Biochemist: What surrounds the tryptophan that stands out on a helix of our target, the bacterial N-acyltransferase YncA?

Structural biologist: Other helical residues, the strand that begins the chain, and the tail that ends it. Every structure and outcome here is computed, and none of these binders has been made or assayed.

Biochemist: The target's sequence is: MIIRPAQADDAQAICDIWNPLIKDTAVTFTDEIKTVQSISDLIKTRDGAFFVAEKDGAICGFTSYSAFRGGPGYWRSKEISINLAPNARRQGMGGALLKWLETHAREQNVHSLIAAISGENPSAQSFHQKLRYQHIATLPEVGFKFGRYMDLILMQKILPPLGDMP

The starting 70-residue minibinder is: RRYDDDDYYLTEEETKEFEKLFDFDKYTRPQLLSTIAFLERVVAKSNPKSRAGKRFARLLERALAALAAQ

Folding the sequences together gives this model.
Amino acid sequence: MIIRPAQADDAQAICDIWNPLIKDTAVTFTDEIKTVQSISDLIKTRDGAFFVAEKDGAICGFTSYSAFRGGPGYWRSKEISINLAPNARRQGMGGALLKWLETHAREQNVHSLIAAISGENPSAQSFHQKLRYQHIATLPEVGFKFGRYMDLILMQKILPPLGDMP
Amino acid sequence: RRYDDDDYYLTEEETKEFEKLFDFDKYTRPQLLSTIAFLERVVAKSNPKSRAGKRFARLLERALAALAAQ
Repeated sequence: MIIRPAQADDAQAICDIWNPLIKDTAVTFTDEIKTVQSISDLIKTRDGAFFVAEKDGAICGFTSYSAFRGGPGYWRSKEISINLAPNARRQGMGGALLKWLETHAREQNVHSLIAAISGENPSAQSFHQKLRYQHIATLPEVGFKFGRYMDLILMQKILPPLGDMP
Repeated sequence: RRYDDDDYYLTEEETKEFEKLFDFDKYTRPQLLSTIAFLERVVAKSNPKSRAGKRFARLLERALAALAAQ
């Protein structure tokens, strides 16, 4: 596997992974389909806090972080996302990709990572728990999609500074 | 910090599996240079006696070896 920063030319492959989830599932609350242009712009805005995983010449996953909340006191807290192609989920690739993002976050002096997970996505909950994210809250009926309400699960990992890693 | 001991979740087996996933021989030269620059910053900020610091140093050595082989 190759883990590398996302590039604008990755935008189509990222759309091909992301858009089926947006259209067909409740694992994300948005119903706005991504375009190549919107993903290319997102990659530029994230300014190196966006990584892809490649296997056998194909992008099979991506991860990024962005501001958790606006305001100067929040700058060390980030919200993360991670998405894998269906054929990539069984090989430890998600864990490696997210741990790479965490290492980048630590190097950038990020203190806290927050994952916001649909209550209809128990596999994502289990994945983050195995990576030592802790359940913080279940927000009932925060999401609305397909004519129904969905819970939002918040999970958090506090990142030790690189110099304090055991 | 309350969770410092909780950050001790990587076993020797898990460390091996993490490192095994990287195919540095398949990286392009620009990808290796970017990865090496990042790993150099991470190693410089890490405790060289820690498991994590040693892991990043091993990854850096492998990336440098892959670059030299190109």

How do they meet?

Structural biologist: The binder's Phe22, Thr35, Phe38 and Leu39 surround that tryptophan, Trp100. Its Arg41 and Lys45 pair with the target's Glu107, and the stretch from Leu21 to Tyr27 hydrogen-bonds to the target's first residues. Each variant is compared with the incumbent, the best design so far.

Biochemist: What about phenylalanine in place of Tyr8, with arginine in place of Val42?

Structural biologist: That comes out far behind in the prediction, with no reliable placement of the binder. Originally Tyr8 touches the target's Pro166, and Val42 nestles against its Thr103, Glu107 and Leu162. A long, charged arginine may not fit there, but the two mutations can't be separated.

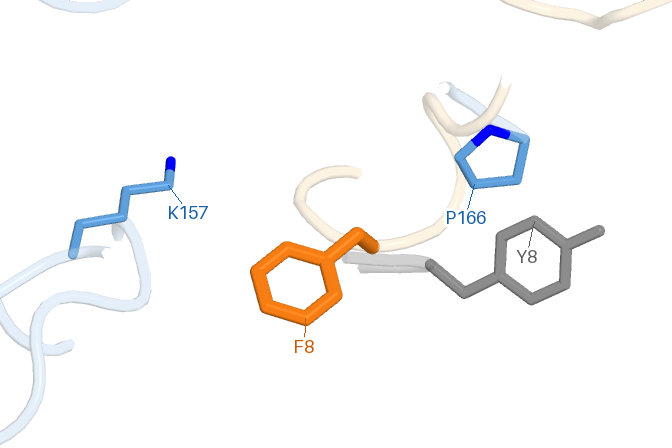
Phenylalanine in place of Tyr8, laid onto the earlier design's pose near Lys157 and Pro166, with the old side chain gray, the new one orange and target residues blue. Throughout, dashed lines are the polar contacts of just the one model drawn; the description keeps to bonds found in a majority of the models.

Biochemist: Alanine in place of Arg1, and asparagine in place of Tyr9?

Structural biologist: They come out level in the prediction. Arg1 only grazes the target's Ile158, so alanine gives up little. Asn9 rests on the target's Arg132 as the tyrosine does and adds a backbone hydrogen bond, suggesting the ring is dispensable here. The starting design stays.

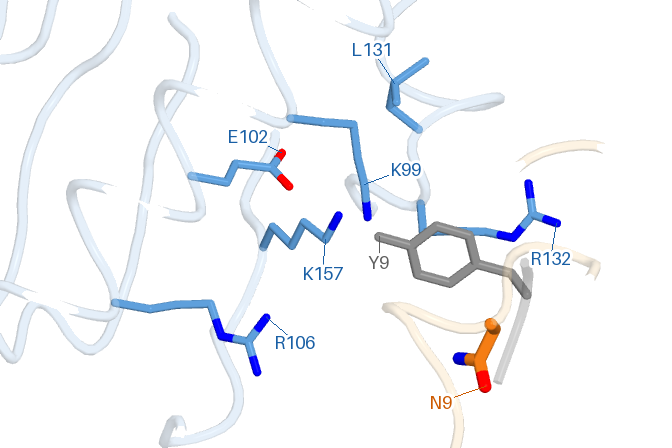
Asparagine in place of Tyr9, with target residues including Leu131, Arg132 and Lys157.

Biochemist: Glutamate in place of Leu10, plus asparagine in place of Thr15?

Structural biologist: This variant comes out ahead in the prediction and becomes the incumbent. The local contacts don't explain it: Leu10 only brushes the target's Lys99, Glu10 sits near the like-charged Glu102, and position 15 makes no lasting contact either way. The binder's opening loop may settle better, since Asp7, Tyr8 and Tyr9 gain contacts with the target's Arg132, Ile158 and Pro166, respectively.

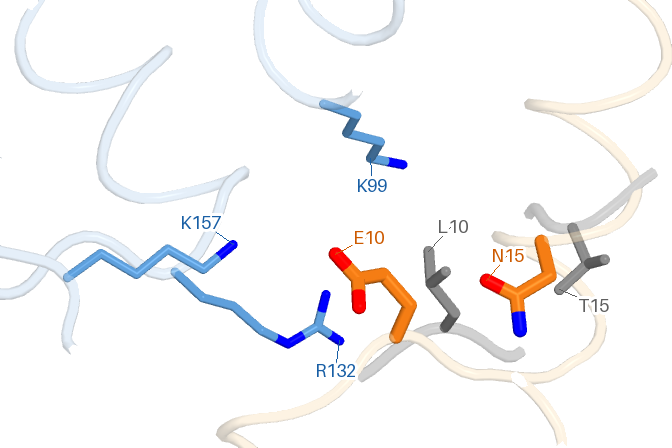
Glutamate in place of Leu10 and asparagine in place of Thr15, with the target's Lys99, Arg132 and Lys157.

Biochemist: Building on that, aspartate in place of Glu10 and histidine in place of Arg41?

Structural biologist: The prediction puts them behind. His41 still touches the target's Glu107, but, being shorter and mostly neutral, loses the salt bridge. Asp10 hardly reaches the target, and the opening loop's hydrogen bonds from Asp7 and Tyr8 disappear. Either mutation could be responsible.

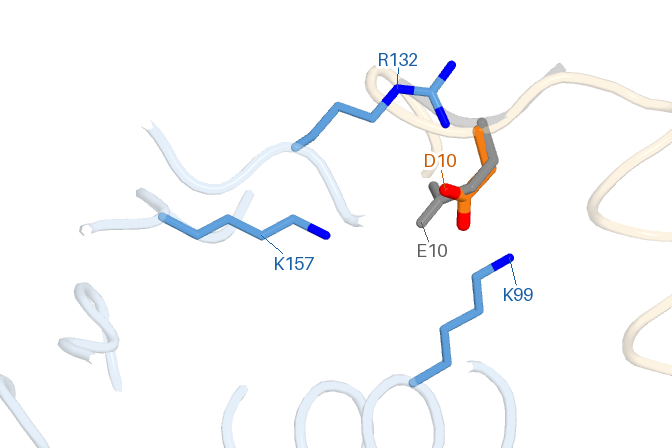
Aspartate in place of Glu10, with the target's Lys99, Arg132 and Lys157.

Biochemist: And tryptophan in place of both Glu10 and Phe38?

Structural biologist: Far behind in the prediction, and no trustworthy pose emerges. In the incumbent, Phe38 fits among the target's Trp100, Thr103, His104 and Glu107. A larger ring could overfill that space, though the added bulk at position 10 may also matter.

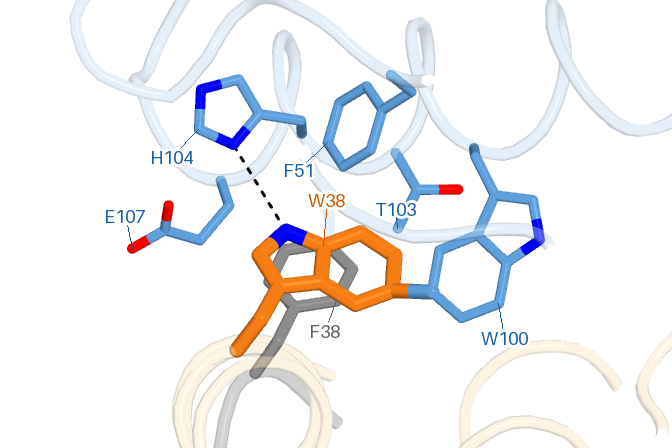
Tryptophan in place of Phe38, with target residues including Trp100, Thr103 and His104.

Biochemist: How does arginine fare in place of both Tyr3 and Lys45?

Structural biologist: It comes out behind in the prediction. Arg3 trades packing on the target's Ile158 and Pro160 for a salt bridge to its Asp164. Arg45 keeps the backbone bonds and adds a hydrogen bond to the target's Asn109, but loses the salt bridge to Glu107. Keeping the charge doesn't guarantee keeping the pairing.

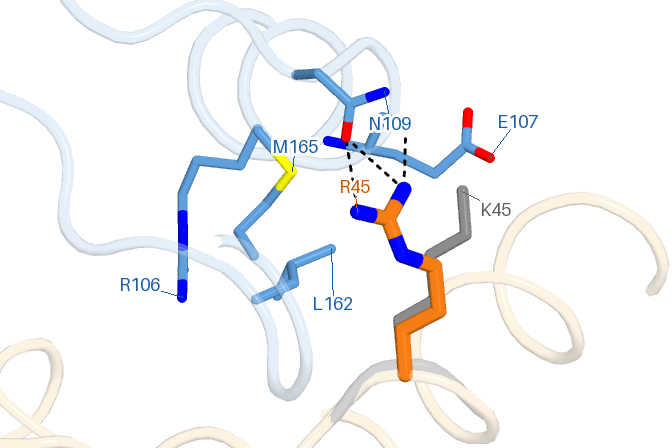
Arginine in place of Lys45, with target residues including Glu107, Asn109 and Leu162.

Biochemist: Methionine in place of Tyr8, with asparagine in place of Lys45?

Structural biologist: That pair lands behind in the prediction. Tyr8 packs against the target's Ile158 and Pro160 and hydrogen-bonds to the Ile158 backbone, whereas methionine holds nothing steadily. Asn45 retains the target's Leu162 and Gly163 but lets go of Glu107. Both replacements for Lys45 lose that salt bridge, which suggests it matters, though neither comes alone.

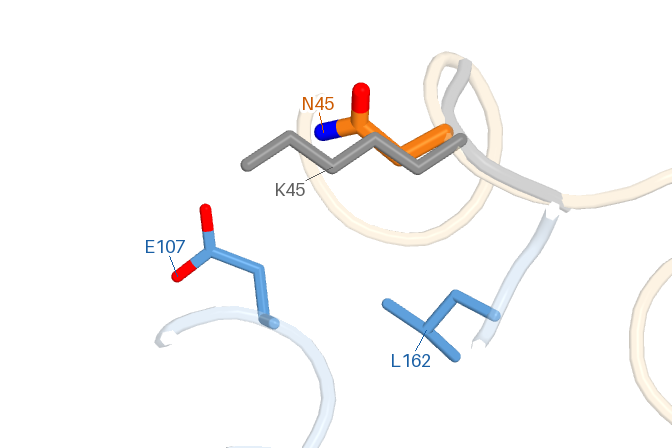
Asparagine in place of Lys45, with the target's Glu107 and Leu162.

Biochemist: What of asparagine in place of Asp23 and leucine in place of Lys26?

Structural biologist: They come out behind in the prediction. Leu26 sits more fully on the target's Ile2 than lysine does, but Asn23 keeps only the backbone-to-backbone bond with its Met1, losing a second hydrogen bond and the packing. Aspartate may suit the target's amino terminus better. The opening loop also sheds contacts.

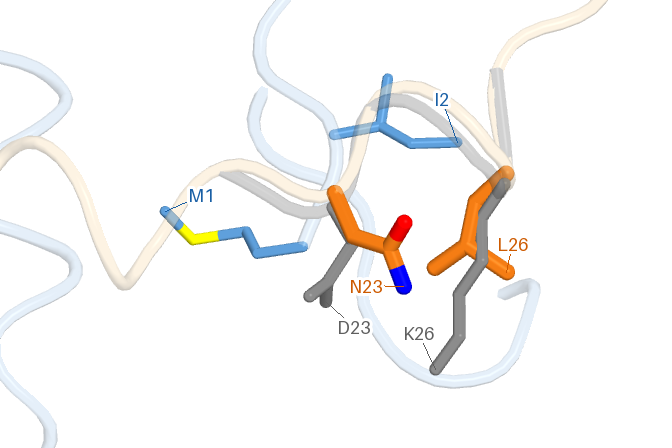
Asparagine in place of Asp23 and leucine in place of Lys26, with the target's Met1 and Ile2.

Biochemist: Aspartate in place of Glu14, and glutamate in place of Arg51?

Structural biologist: The prediction is about even, so the incumbent stays. The shorter Asp14 loses the salt bridge to the target's Arg132, and Glu51 gives up a backbone bond and most of the packing with its Pro166. These contacts appear to count for little.

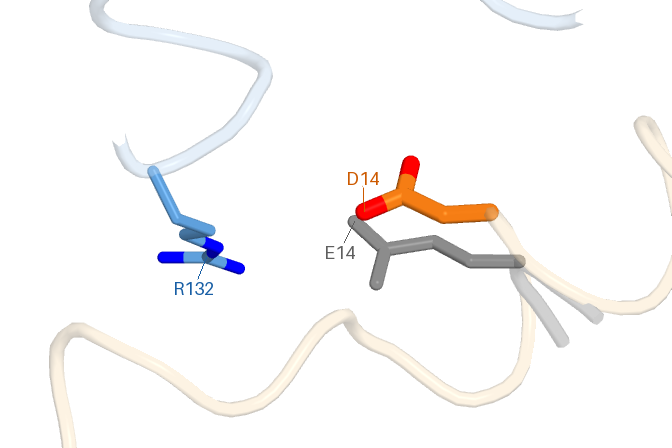
Aspartate in place of Glu14, with the target's Arg132.

Biochemist: Histidine in place of Phe22, together with methionine in place of Arg51?

Structural biologist: This one falls behind in the prediction. His22 still lies against the target's Ile3 and Trp100, even hydrogen-bonding to the latter, while Met51 leaves its Pro166. Since losing most of that contact seems harmless with glutamate, I suspect the polar ring in a greasy spot.

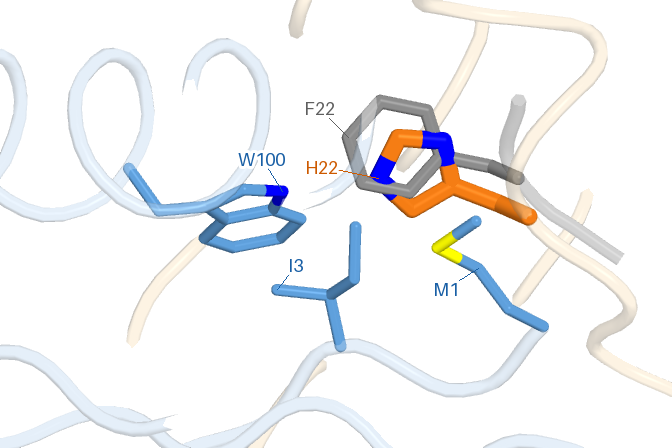
Histidine in place of Phe22, with the target's Met1, Ile3 and Trp100.

Biochemist: Leucine in place of Tyr27, and lysine in place of Ser50?

Structural biologist: The variant comes out far behind in the prediction. Leu27 touches the target's Ile2 and Arg4 but loses tyrosine's hydrogen bond to the Ile3 backbone. The binder's Leu21 and Asp23 also lose their backbone bonds to the target's Met1, so Tyr27 may brace that whole stretch. Lys50 abandons the target's Pro166, which could contribute.

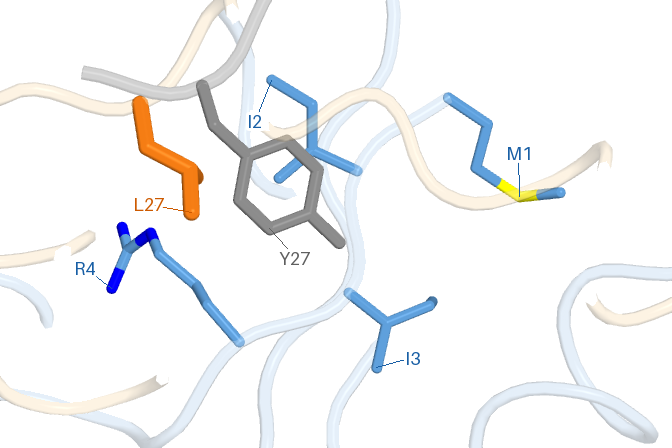
Leucine in place of Tyr27, with the target's Met1, Ile2, Ile3 and Arg4.

Biochemist: Arginine in place of Lys26, with glutamate in place of Leu39?

Structural biologist: Behind in the prediction. Arg26 gains a salt bridge to the target's Asp56, but Glu39 puts a charge against its Trp100, where leucine offers hydrocarbon. Shielding a carboxylate from water is costly and may outweigh the new pair. The opening loop loosens too.

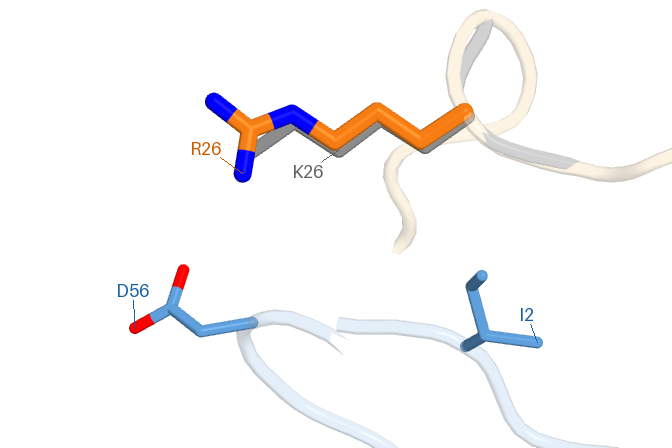
Arginine in place of Lys26, with the target's Ile2 and Asp56.

Biochemist: Methionine in place of Leu21, and phenylalanine in place of Lys26?

Structural biologist: These finish level in the prediction and aren't kept. Met21 preserves the hold on the target's Met1 and extends across its Gly92, Met93 and Ala96, while Phe26 rests on its Ile2. Extra hydrophobic contact along this edge brings no evident gain.

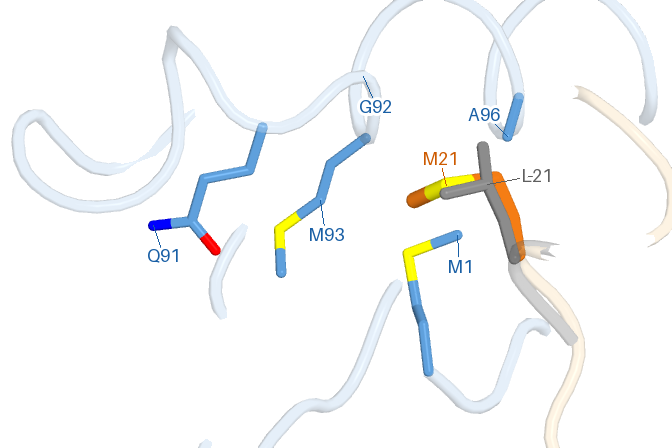
Methionine in place of Leu21, with target residues including Met1, Met93 and Ala96.

Biochemist: Glutamate in place of Tyr9, plus tryptophan in place of Thr35?

Structural biologist: The prediction leaves that far behind. Where threonine just touches the target's Trp100, Trp35 also spreads over its Ile3, Arg4 and Pro5. Glu9 swaps contacts with the target's Arg132 and tail for a salt bridge to Arg106. The binder shifts and loses Leu21's backbone bond to the target's Met1, perhaps because the large ring wedges it out of position.

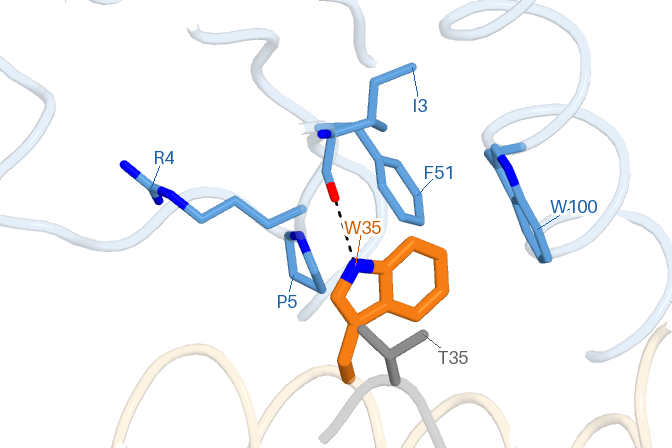
Tryptophan in place of Thr35, with target residues including Ile3, Arg4, Pro5 and Trp100.

Biochemist: Serine in place of Lys20, and methionine in place of Arg55?

Structural biologist: They come out ahead in the prediction, giving a new incumbent. Neither new residue steadily touches the target, and of the old pair only Arg55 skims its Met165. The binder's Arg2 gains packing on the target's Gln134. Removing positive charge might help, since Arg55 nears the target's Arg106 in some variants, but the contacts give no clear explanation.

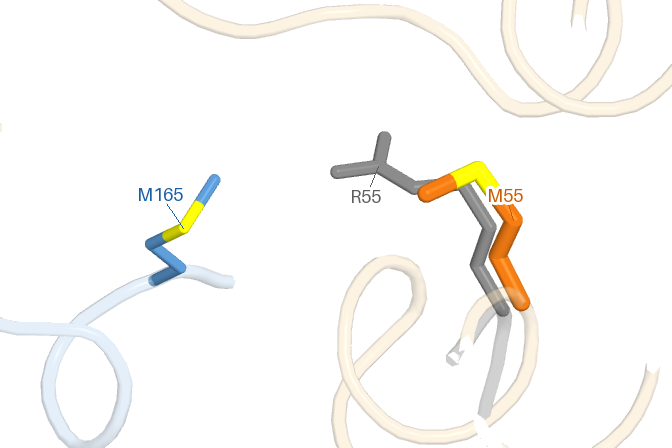
Methionine in place of Arg55, with the target's Met165.

Biochemist: From there, valine in place of Glu10 and isoleucine in place of Leu39?

Structural biologist: That comes out behind in the prediction. In this incumbent Glu10 lies against the target's Lys99, which valine scarcely reaches, and the binder's Arg2, Asp7 and Tyr9 lose contacts. Ile39 still meets the target's Trp100, though its different branching might fit less well.

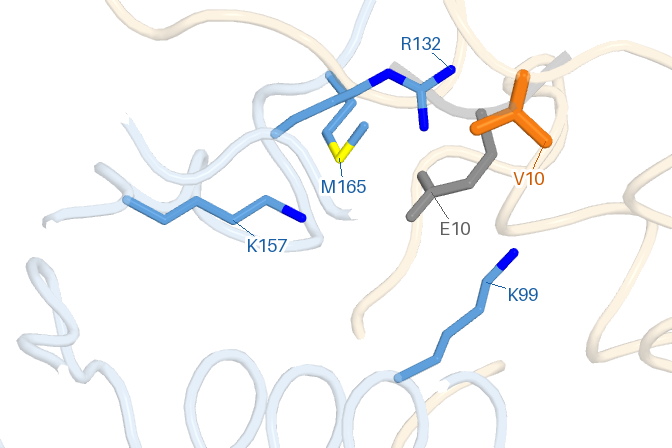
Valine in place of Glu10, with target residues including Lys99 and Arg132.

Biochemist: And asparagine in place of both Asp7 and Glu10?

Structural biologist: The prediction is essentially unchanged, and the incumbent stands. Asn7 loses the backbone bond to the target's Arg132, but Asn10 forms its own hydrogen bond to that residue, and the loop's other contacts reshuffle. Position 10 apparently doesn't require a negative charge.

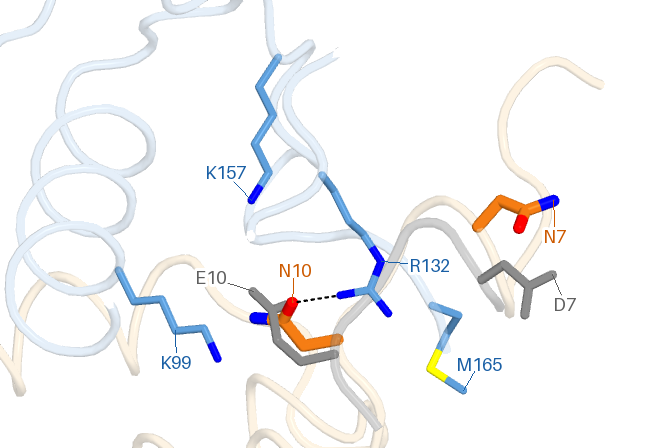
Asparagine in place of Glu10 and Asp7, with target residues including Lys99 and Arg132.

Biochemist: Which design is best overall?

Structural biologist: The one carrying Glu10, Asn15, Ser20 and Met55. It comes out far ahead of the start in the prediction, with a confidently modelled interface: RRYDDDDYYETEEENKEFESLFDFDKYTRPQLLSTIAFLERVVAKSNPKSRAGKMFARLLERALAALAAQ

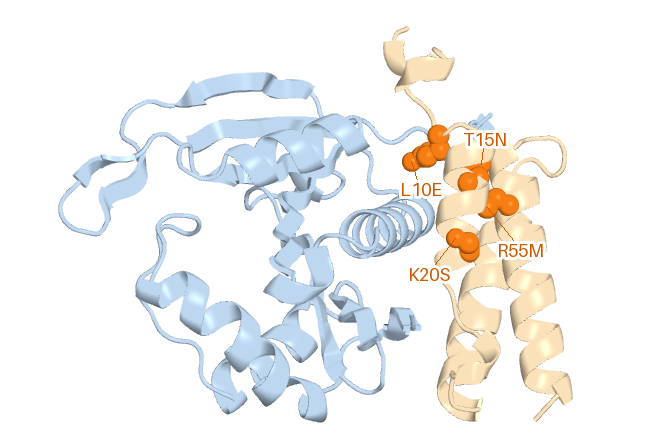
The whole final complex, target pale blue and binder pale orange, with side chains that differ from the start as orange spheres.

Biochemist: So what does this target want from a binder?

Structural biologist: With the caveat that every mutation comes paired, the predictions favor a snug, uncharged cluster around the target's Trp100: the binder's Phe22, Phe38 and Leu39, with modest side chains at 35 and 42. They favor Arg41 and Lys45 facing the target's Glu107, and Asp23 and Tyr27 hydrogen-bonding to its first residues. In the binder's opening loop, they favor Tyr8 against the target's Ile158, and glutamate or asparagine at 10. The gains accompany mutations at the margins that leave the central cluster intact. The things to avoid appear to be extra bulk or polarity in that cluster, and giving up established packing or backbone hydrogen bonds for a new salt bridge.